The target was a DUF1273 domain-containing protein from Bacillota, possibly just one domain of it. The site was a mostly helical surface that mixed hydrophobic patches with polar and charged side chains, and the binder was a 124-residue nanobody. Nothing was measured in a lab: all structures and outcomes were computed.

Target sequence: MRKDITEYKMATITGRQLKIEQTELPENIRRVAFTGHRDLKKYPDFSALKLYEAAEKCILRGAKEFYCGMARGFDLLAGECVLSLKKLYPDIKLVAYIPFETQYETMTDEEIARYMHLKDCADPLLSETFFDSYVRWCMTYRDDRLVEKADVLIAFLREEKGGTAYTVKKFLRKKGDAVLYV

Starting nanobody: QVQLVESGGGLVQAGGSLKVSCAASGRTFVTYALAWFRQAPGKEREFVSGIDFDGRTHYADSVKGRFTISRDNTKNTVSLQMDSLKPEDTAVYYCAAALLLGGRYDDPSAYDYWGQGTQVTVSS

Predicted starting complex, target first:
Amino acid sequence: MRKDITEYKMATITGRQLKIEQTELPENIRRVAFTGHRDLKKYPDFSALKLYEAAEKCILRGAKEFYCGMARGFDLLAGECVLSLKKLYPDIKLVAYIPFETQYETMTDEEIARYMHLKDCADPLLSETFFDSYVRWCMTYRDDRLVEKADVLIAFLREEKGGTAYTVKKFLRKKGDAVLYV
Amino acid sequence: QVQLVESGGGLVQAGGSLKVSCAASGRTFVTYALAWFRQAPGKEREFVSGIDFDGRTHYADSVKGRFTISRDNTKNTVSLQMDSLKPEDTAVYYCAAALLLGGRYDDPSAYDYWGQGTQVTVSS
Repeated sequence: MRKDITEYKMATITGRQLKIEQTELPENIRRVAFTGHRDLKKYPDFSALKLYEAAEKCILRGAKEFYCGMARGFDLLAGECVLSLKKLYPDIKLVAYIPFETQYETMTDEEIARYMHLKDCADPLLSETFFDSYVRWCMTYRDDRLVEKADVLIAFLREEKGGTAYTVKKFLRKKGDAVLYV
Repeated sequence: QVQLVESGGGLVQAGGSLKVSCAASGRTFVTYALAWFRQAPGKEREFVSGIDFDGRTHYADSVKGRFTISRDNTKNTVSLQMDSLKPEDTAVYYCAAALLLGGRYDDPSAYDYWGQGTQVTVSS
């Protein structure tokens, strides 16, 4: 158990091979959260298939609620992955955890269109916008709420620092070792 | 894994119509984004039309208003109805599929699976 956790951490930190299949998933998964980098162009090893398979694996173990931070890059793809899987599994829900009302304002027109579509499709009862406007800690606050909700974290992690690393480290400390690295 | 097989290509007179189809086999079709690309001799492969899992469509400017993409999730097919054909539409037409496009509907590198192509020839 701890040996598997150490292997995944070391491989992720060094940027070497990821051992996603070594994580022992809980038998009763209800809530999944996503965390990942904002600029996917920097990471040519990103795999849509791995993301899709990780999310579907969680669904097959009972996951119903999928929490998305709605940032550009990985989060938008993760949200779209959930909408696609909903075609096979109609009962799953996309949940948008938005740090502040105008999170989209620095996005491109194409990213805004994707963001607004995801927001429109997200579950209105479970979704939250935490602040009316930007405050210094809004992203960390949102990330902390993702960690609190999740039974499993699906992570696209390639950097030792930043919001993705923060969220993964906090999940490992507070919730346990059920992280699926994609 | 998805295998894609195009059909329906052929020779047609300018101003005519033709329908090309692509049959998909393998994993669940309903979750894929699908597209048509084409390649004329001596030119690069170019985007023609795409349709995502939610049924949203995209068209290259050169074909907008003349071509119609559709998908049939019951038959696992994507089709391209091509009307008002011109000699410059002559090309090999390729079917492509992807799980997640991330807004890159017209980028060939966003597509994971490709068919072998079907020839469309438009005579003057």

Numbering runs sequentially along each chain, with no antibody scheme. At the start, CDR1 lay against the target's Y52, S84, K87 and L88, and CDR2 reached L83, S84 and H117. CDR3 covered A48, L49, Y52, E80 and C81 and made a backbone hydrogen bond to R114. Every mutation was in the nanobody, and each round was built on and compared with the template, meaning the best design so far.

The first round tried D54N in CDR2, where the aspartate hydrogen-bonded to the target's H117. Against the template, predicted binding was weaker. Asparagine kept that bond, so the lost negative charge may have mattered near H117 and K87.

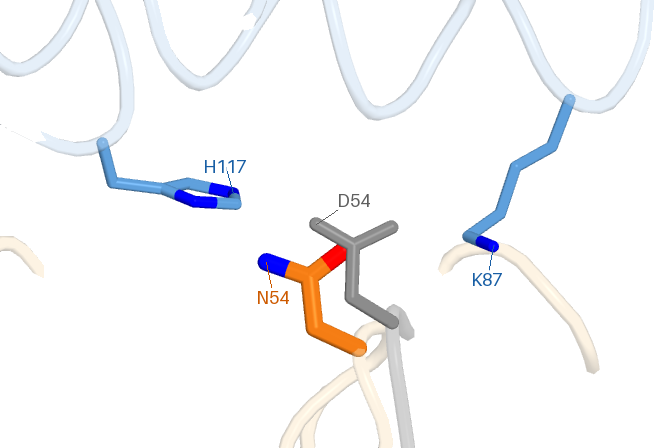
D54N near the target's K87 and H117, with the old side chain gray, the new one orange and target residues blue. Only one of the repeated predictions is pictured each time, with dashes for its possible hydrogen bonds; the description keeps to bonds found in a majority of the models.

Round 2 tried R27Y, replacing a CDR1 arginine that only grazed the target's E56. The change seemed to hurt predicted binding badly. The complex could not be modelled with confidence, though a positive charge near that glutamate may have been worth more than the light contact suggested.

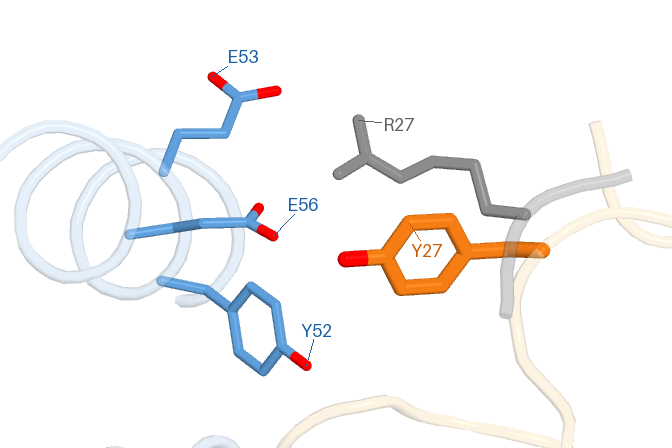
R27Y with the target's Y52, E53 and E56.

Round 3 combined F53L and L100V. In CDR2, F53 rested on the target's L83 and S84, while L100 in CDR3 sat against A48, E80 and C81. Honestly, the modelled double mutant looked like a step backward. L53 traded L83 for K87, and V100 traded E80 for Y52. Both smaller side chains may have filled their spaces less well, but their effects could not be separated.

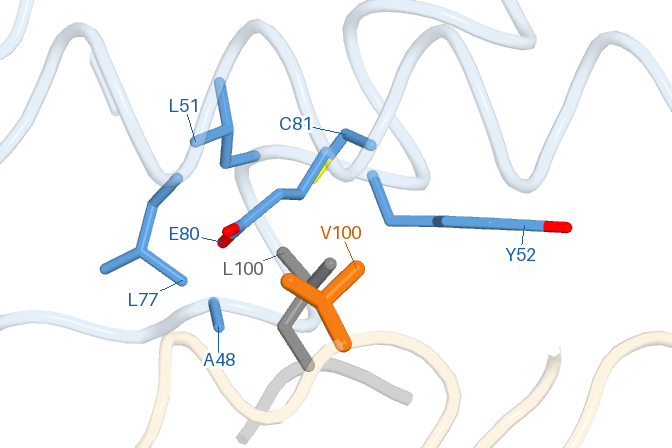
L100V among the target's A48, L51, Y52, L77, E80 and C81.

Round 4 tried T31S in CDR1. The threonine hydrogen-bonded to the target's Y52, leaned on Y52 and L88, and made a backbone hydrogen bond to S84. The mutation left predicted affinity higher, and it joined the template. Serine kept the Y52 contacts, settled against S84 and hydrogen-bonded to that residue's backbone. Dropping the methyl group probably let the hydroxyl sit closer to the helix.

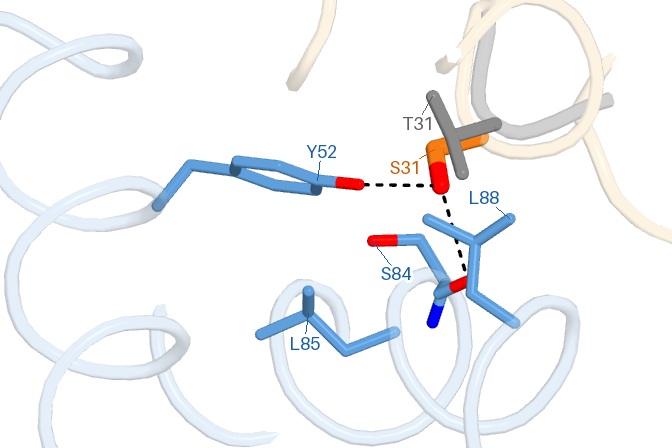
T31S with the target's Y52, S84, L85 and L88.

Round 5 tried F53V, removing a ring that now lay across the target's L83, S84 and K87. Next to the template, predicted binding was far weaker. No reliable binding mode emerged, and valine was presumably too short to cover that patch.

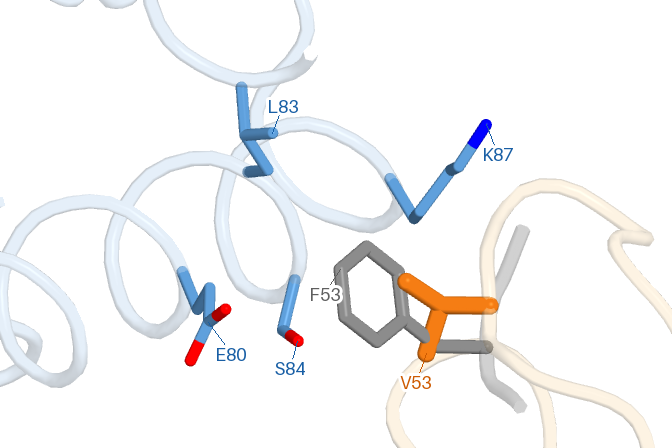
F53V with the target's E80, L83, S84 and K87.

Round 6 paired S31I with F53D, changing the serine bonded to the target's Y52 and S84 and the ring over L83, S84 and K87. The pair did heavy damage to predicted binding. I31 touched Y52, S84 and L88 without any hydrogen bonds. D53 left L83 but hydrogen-bonded to S84 and formed a salt bridge with K87, as did the nanobody's D54. The new polar contacts apparently could not repay the loss of both hydroxyl and ring.

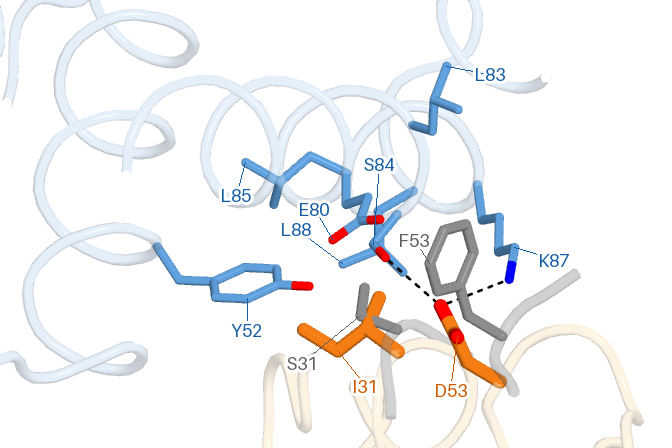
S31I and F53D with the target's Y52, L83, S84, K87 and L88.

Round 7 tried D54E, lengthening the acid that hydrogen-bonded to the target's H117. This mutant looked like an improvement in the prediction and became the template. Glutamate kept the bond and also rested against the histidine. The extra methylene likely gave better reach while preserving the charge that asparagine had lacked.

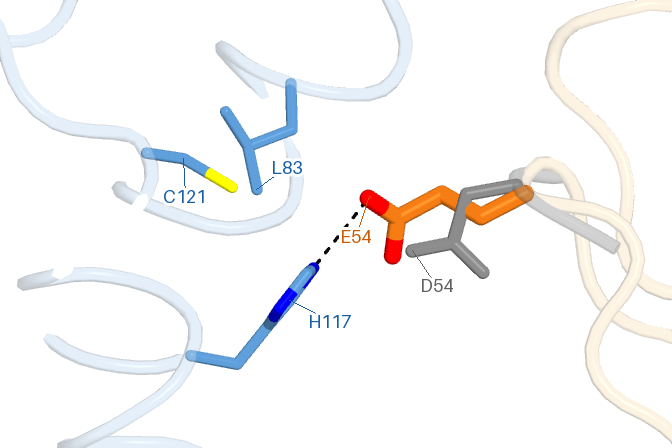
D54E with the target's L83, H117 and C121.

Round 8 combined V30Q and E54Q. V30 in CDR1 touched the target's K87 and L88, and E54 held H117. Together they left computed affinity far lower, with no trustworthy structure to inspect. Neutralizing position 54 echoed round 1, but putting a polar group beside L88 could equally have been responsible.

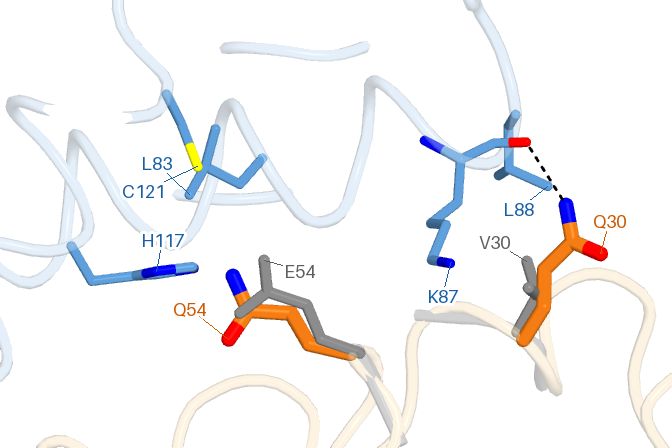
V30Q and E54Q with the target's L83, K87, L88, H117 and C121.

Round 9 tried L100K, at a leucine nestled among the target's A48, L77, E80 and C81. Compared with the template, binding was predicted to be much weaker. The nanobody could not be placed confidently. Even with E80 nearby, this largely nonpolar pocket was probably a costly place to bury a charge.

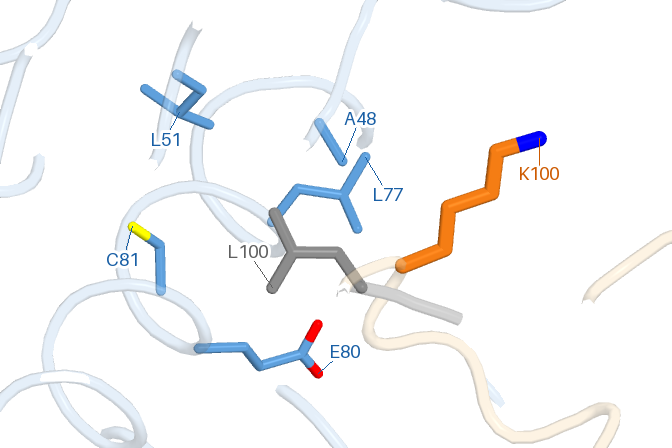
L100K among the target's A48, L51, L77, E80 and C81.

Round 10 tried G103Y, at a CDR3 glycine that just brushed the target's E110 and R114. The change seemed to hurt predicted binding. Y103 lay against E110 and made a backbone hydrogen bond to it, but the nanobody's G102 lost its bond to R114, and L100 lost touch with L77. The added bulk may have nudged the loop out of position.

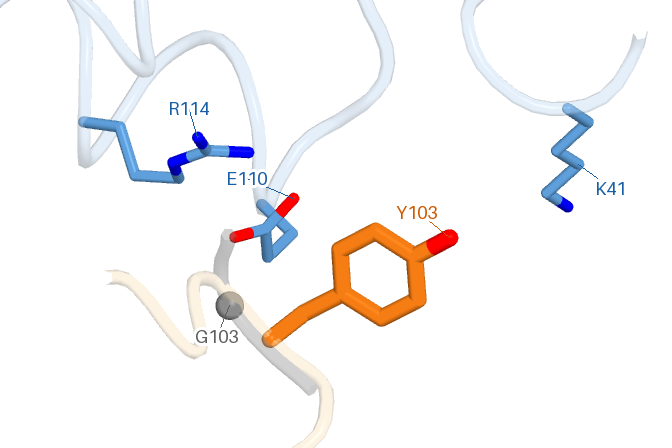
G103Y with the target's K41, E110 and R114.

Round 11 paired F53Y with Y113W. F53 covered the target's L83, S84 and K87, while Y113 in CDR3 skimmed L49. Honestly, the modelled mutant looked like a big step backward. Y53 kept the same partners and W113 made no consistent contact, so the contacts did not explain a drop that large.

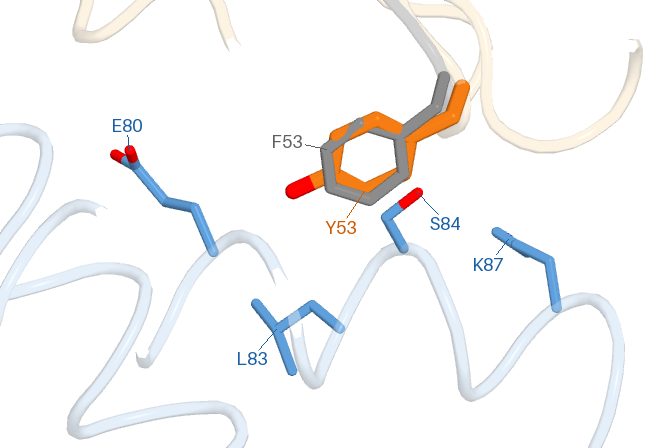
F53Y with the target's E80, L83, S84 and K87.

Round 12 combined S31V and F53Y, again changing the serine bonded to the target's Y52 and S84 and the ring beside L83. Predicted affinity ended up much lower. V31 touched Y52 and L88 and made a backbone bond to S84, but lacked serine's side-chain bonds. Y53 added a hydrogen bond to the backbone of E80. Tyrosine was common to this round and the previous one, which made it suspect, though it was never tested alone.

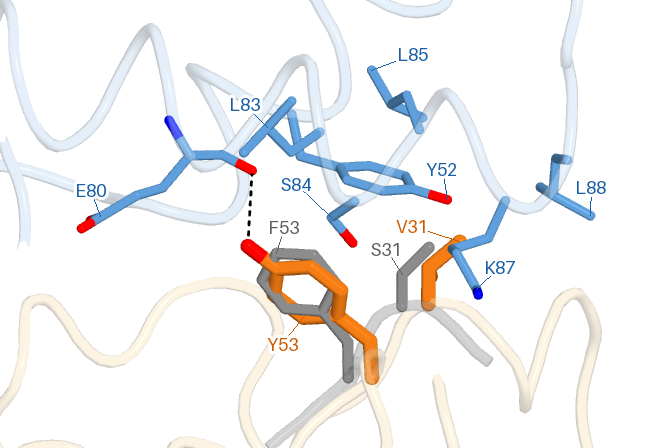
S31V and F53Y with the target's Y52, E80, L83, S84, K87 and L88.

Round 13 tried R27G with S31N. In the template, R27 now formed a salt bridge with the target's E56, and S31 bonded to Y52 and S84. Against that template, predicted binding was far weaker. Neither new residue held a lasting contact, the nanobody shifted, and its T28 and V30 came away from Y52, K87 and L88. CDR1 had apparently lost two anchors at once.

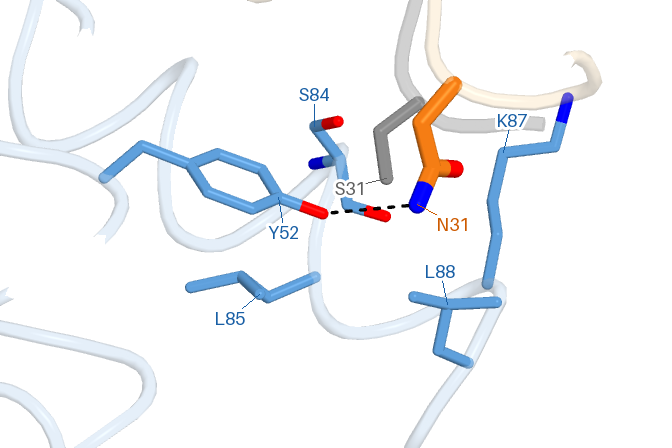
S31N with the target's Y52, S84, L85, K87 and L88.

Round 14 tried G103L, returning to the glycine at the edge of the target's E110 and R114. The change hurt predicted binding severely. Leucine touched both residues and made a backbone bond to E110, yet the bond from the nanobody's G102 to R114 vanished, as it had with tyrosine. The loop probably needed glycine's small size or backbone freedom.

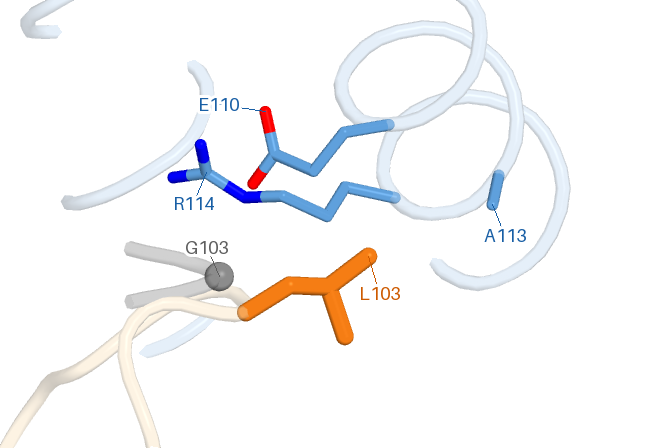
G103L with the target's E110, A113 and R114.

Round 15 tried S31G, stripping the side chain that bonded to the target's Y52 and S84. In the prediction, this mutant looked like a major setback. Glycine made only a backbone bond to S84, and the nanobody's T28 lost Y52. Smallness alone was evidently not enough, which pointed to the hydroxyl shared by serine and threonine.

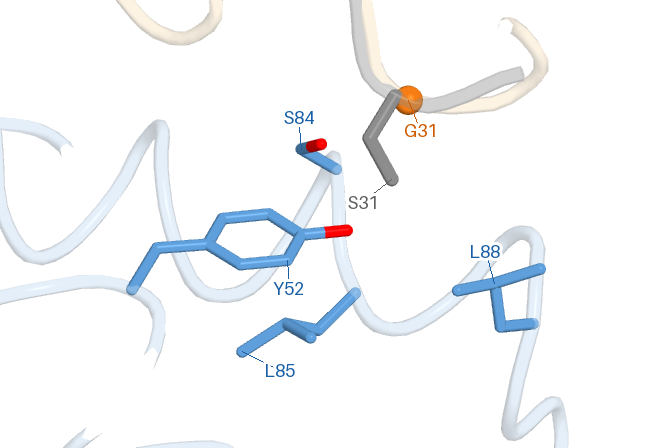
S31G with the target's Y52, S84, L85 and L88.

Round 16 tried T28I, at a CDR1 threonine resting on the target's Y52. It would seem that this left predicted affinity about where it was, and the template kept threonine. Isoleucine made the same contact, suggesting that either beta-branched side chain would do.

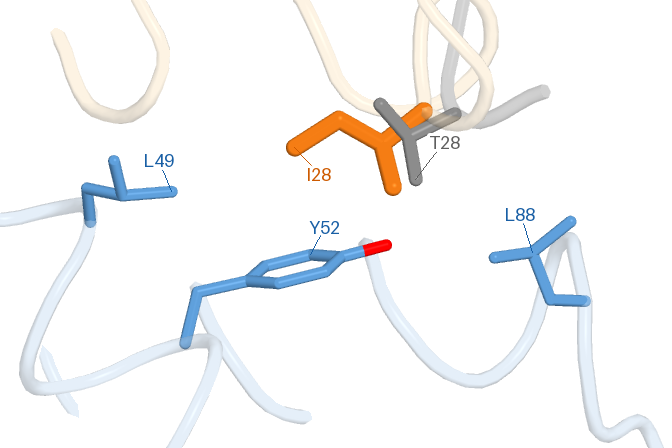
T28I with the target's L49, Y52 and L88.

Round 17 tried V30L, enlarging the valine against the target's K87 and L88. Relative to the template, computed binding was weaker. Leucine kept both partners, while the nanobody's L100 swapped L77 for L51. The longer side chain may have altered the seating, but the contacts gave no clear explanation.

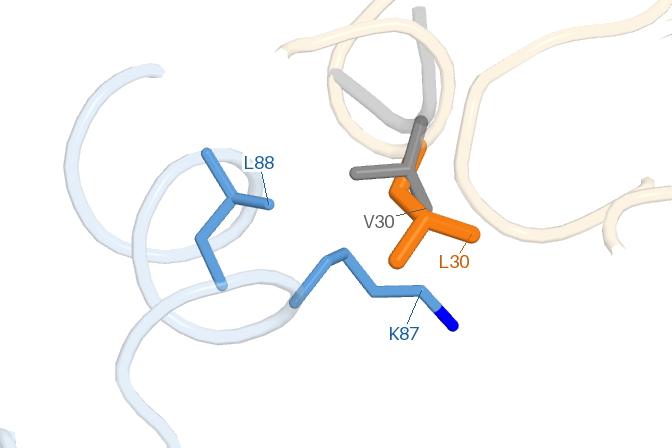
V30L with the target's K87 and L88.

Round 18 paired V30P with Y105R. V30 touched the target's K87 and L88, while Y105 in CDR3 had no regular partner. The change seemed to help predicted binding, and both mutations entered the template. P30 kept only L88, the nanobody's T28 gained L88, and R105 made no persistent contact. Proline may have stiffened CDR1, or arginine may have acted through the loop's shape or charge, but neither was tested alone.

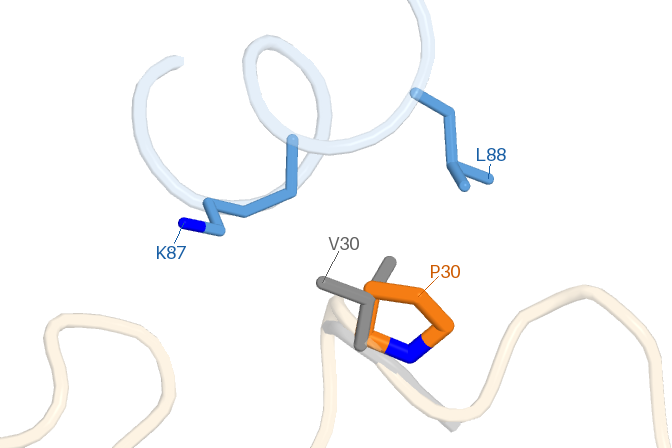
V30P with the target's K87 and L88.

That template, carrying V30P, T31S, D54E and Y105R, was the best overall. Its interface was modelled confidently, and it was predicted to bind far better than the start.

Final nanobody: QVQLVESGGGLVQAGGSLKVSCAASGRTFPSYALAWFRQAPGKEREFVSGIDFEGRTHYADSVKGRFTISRDNTKNTVSLQMDSLKPEDTAVYYCAAALLLGGRRDDPSAYDYWGQGTQVTVSS

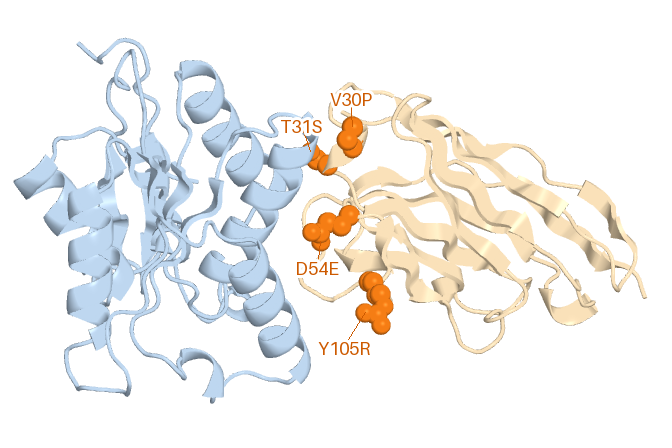
The final complex, with the target pale blue, the nanobody pale orange and side chains that differ from the start as orange spheres.

For this target, the predictions favored a small hydroxyl at nanobody position 31, ideally serine, bonding to the target's Y52 and S84. They also favored phenylalanine at 53 over L83, S84 and K87, an acid at 54 (best as glutamate) against H117, and leucine at 100 in the pocket of A48, L77, E80 and C81. The nanobody's L99 lay against A48, L49 and Y52 but was never varied. Around that core, they preferred arginine at 27 facing E56, a compact residue at 30 beside L88, and glycine at 103, while position 28 accepted threonine or isoleucine.

The predictions argued against shrinking the ring at 53, removing the hydroxyl at 31, neutralizing 54, putting lysine at 100 or adding bulk at 103. Extra contacts were no guarantee of better predicted binding, particularly when they came at the expense of the backbone bond from the nanobody's G102 to the target's R114.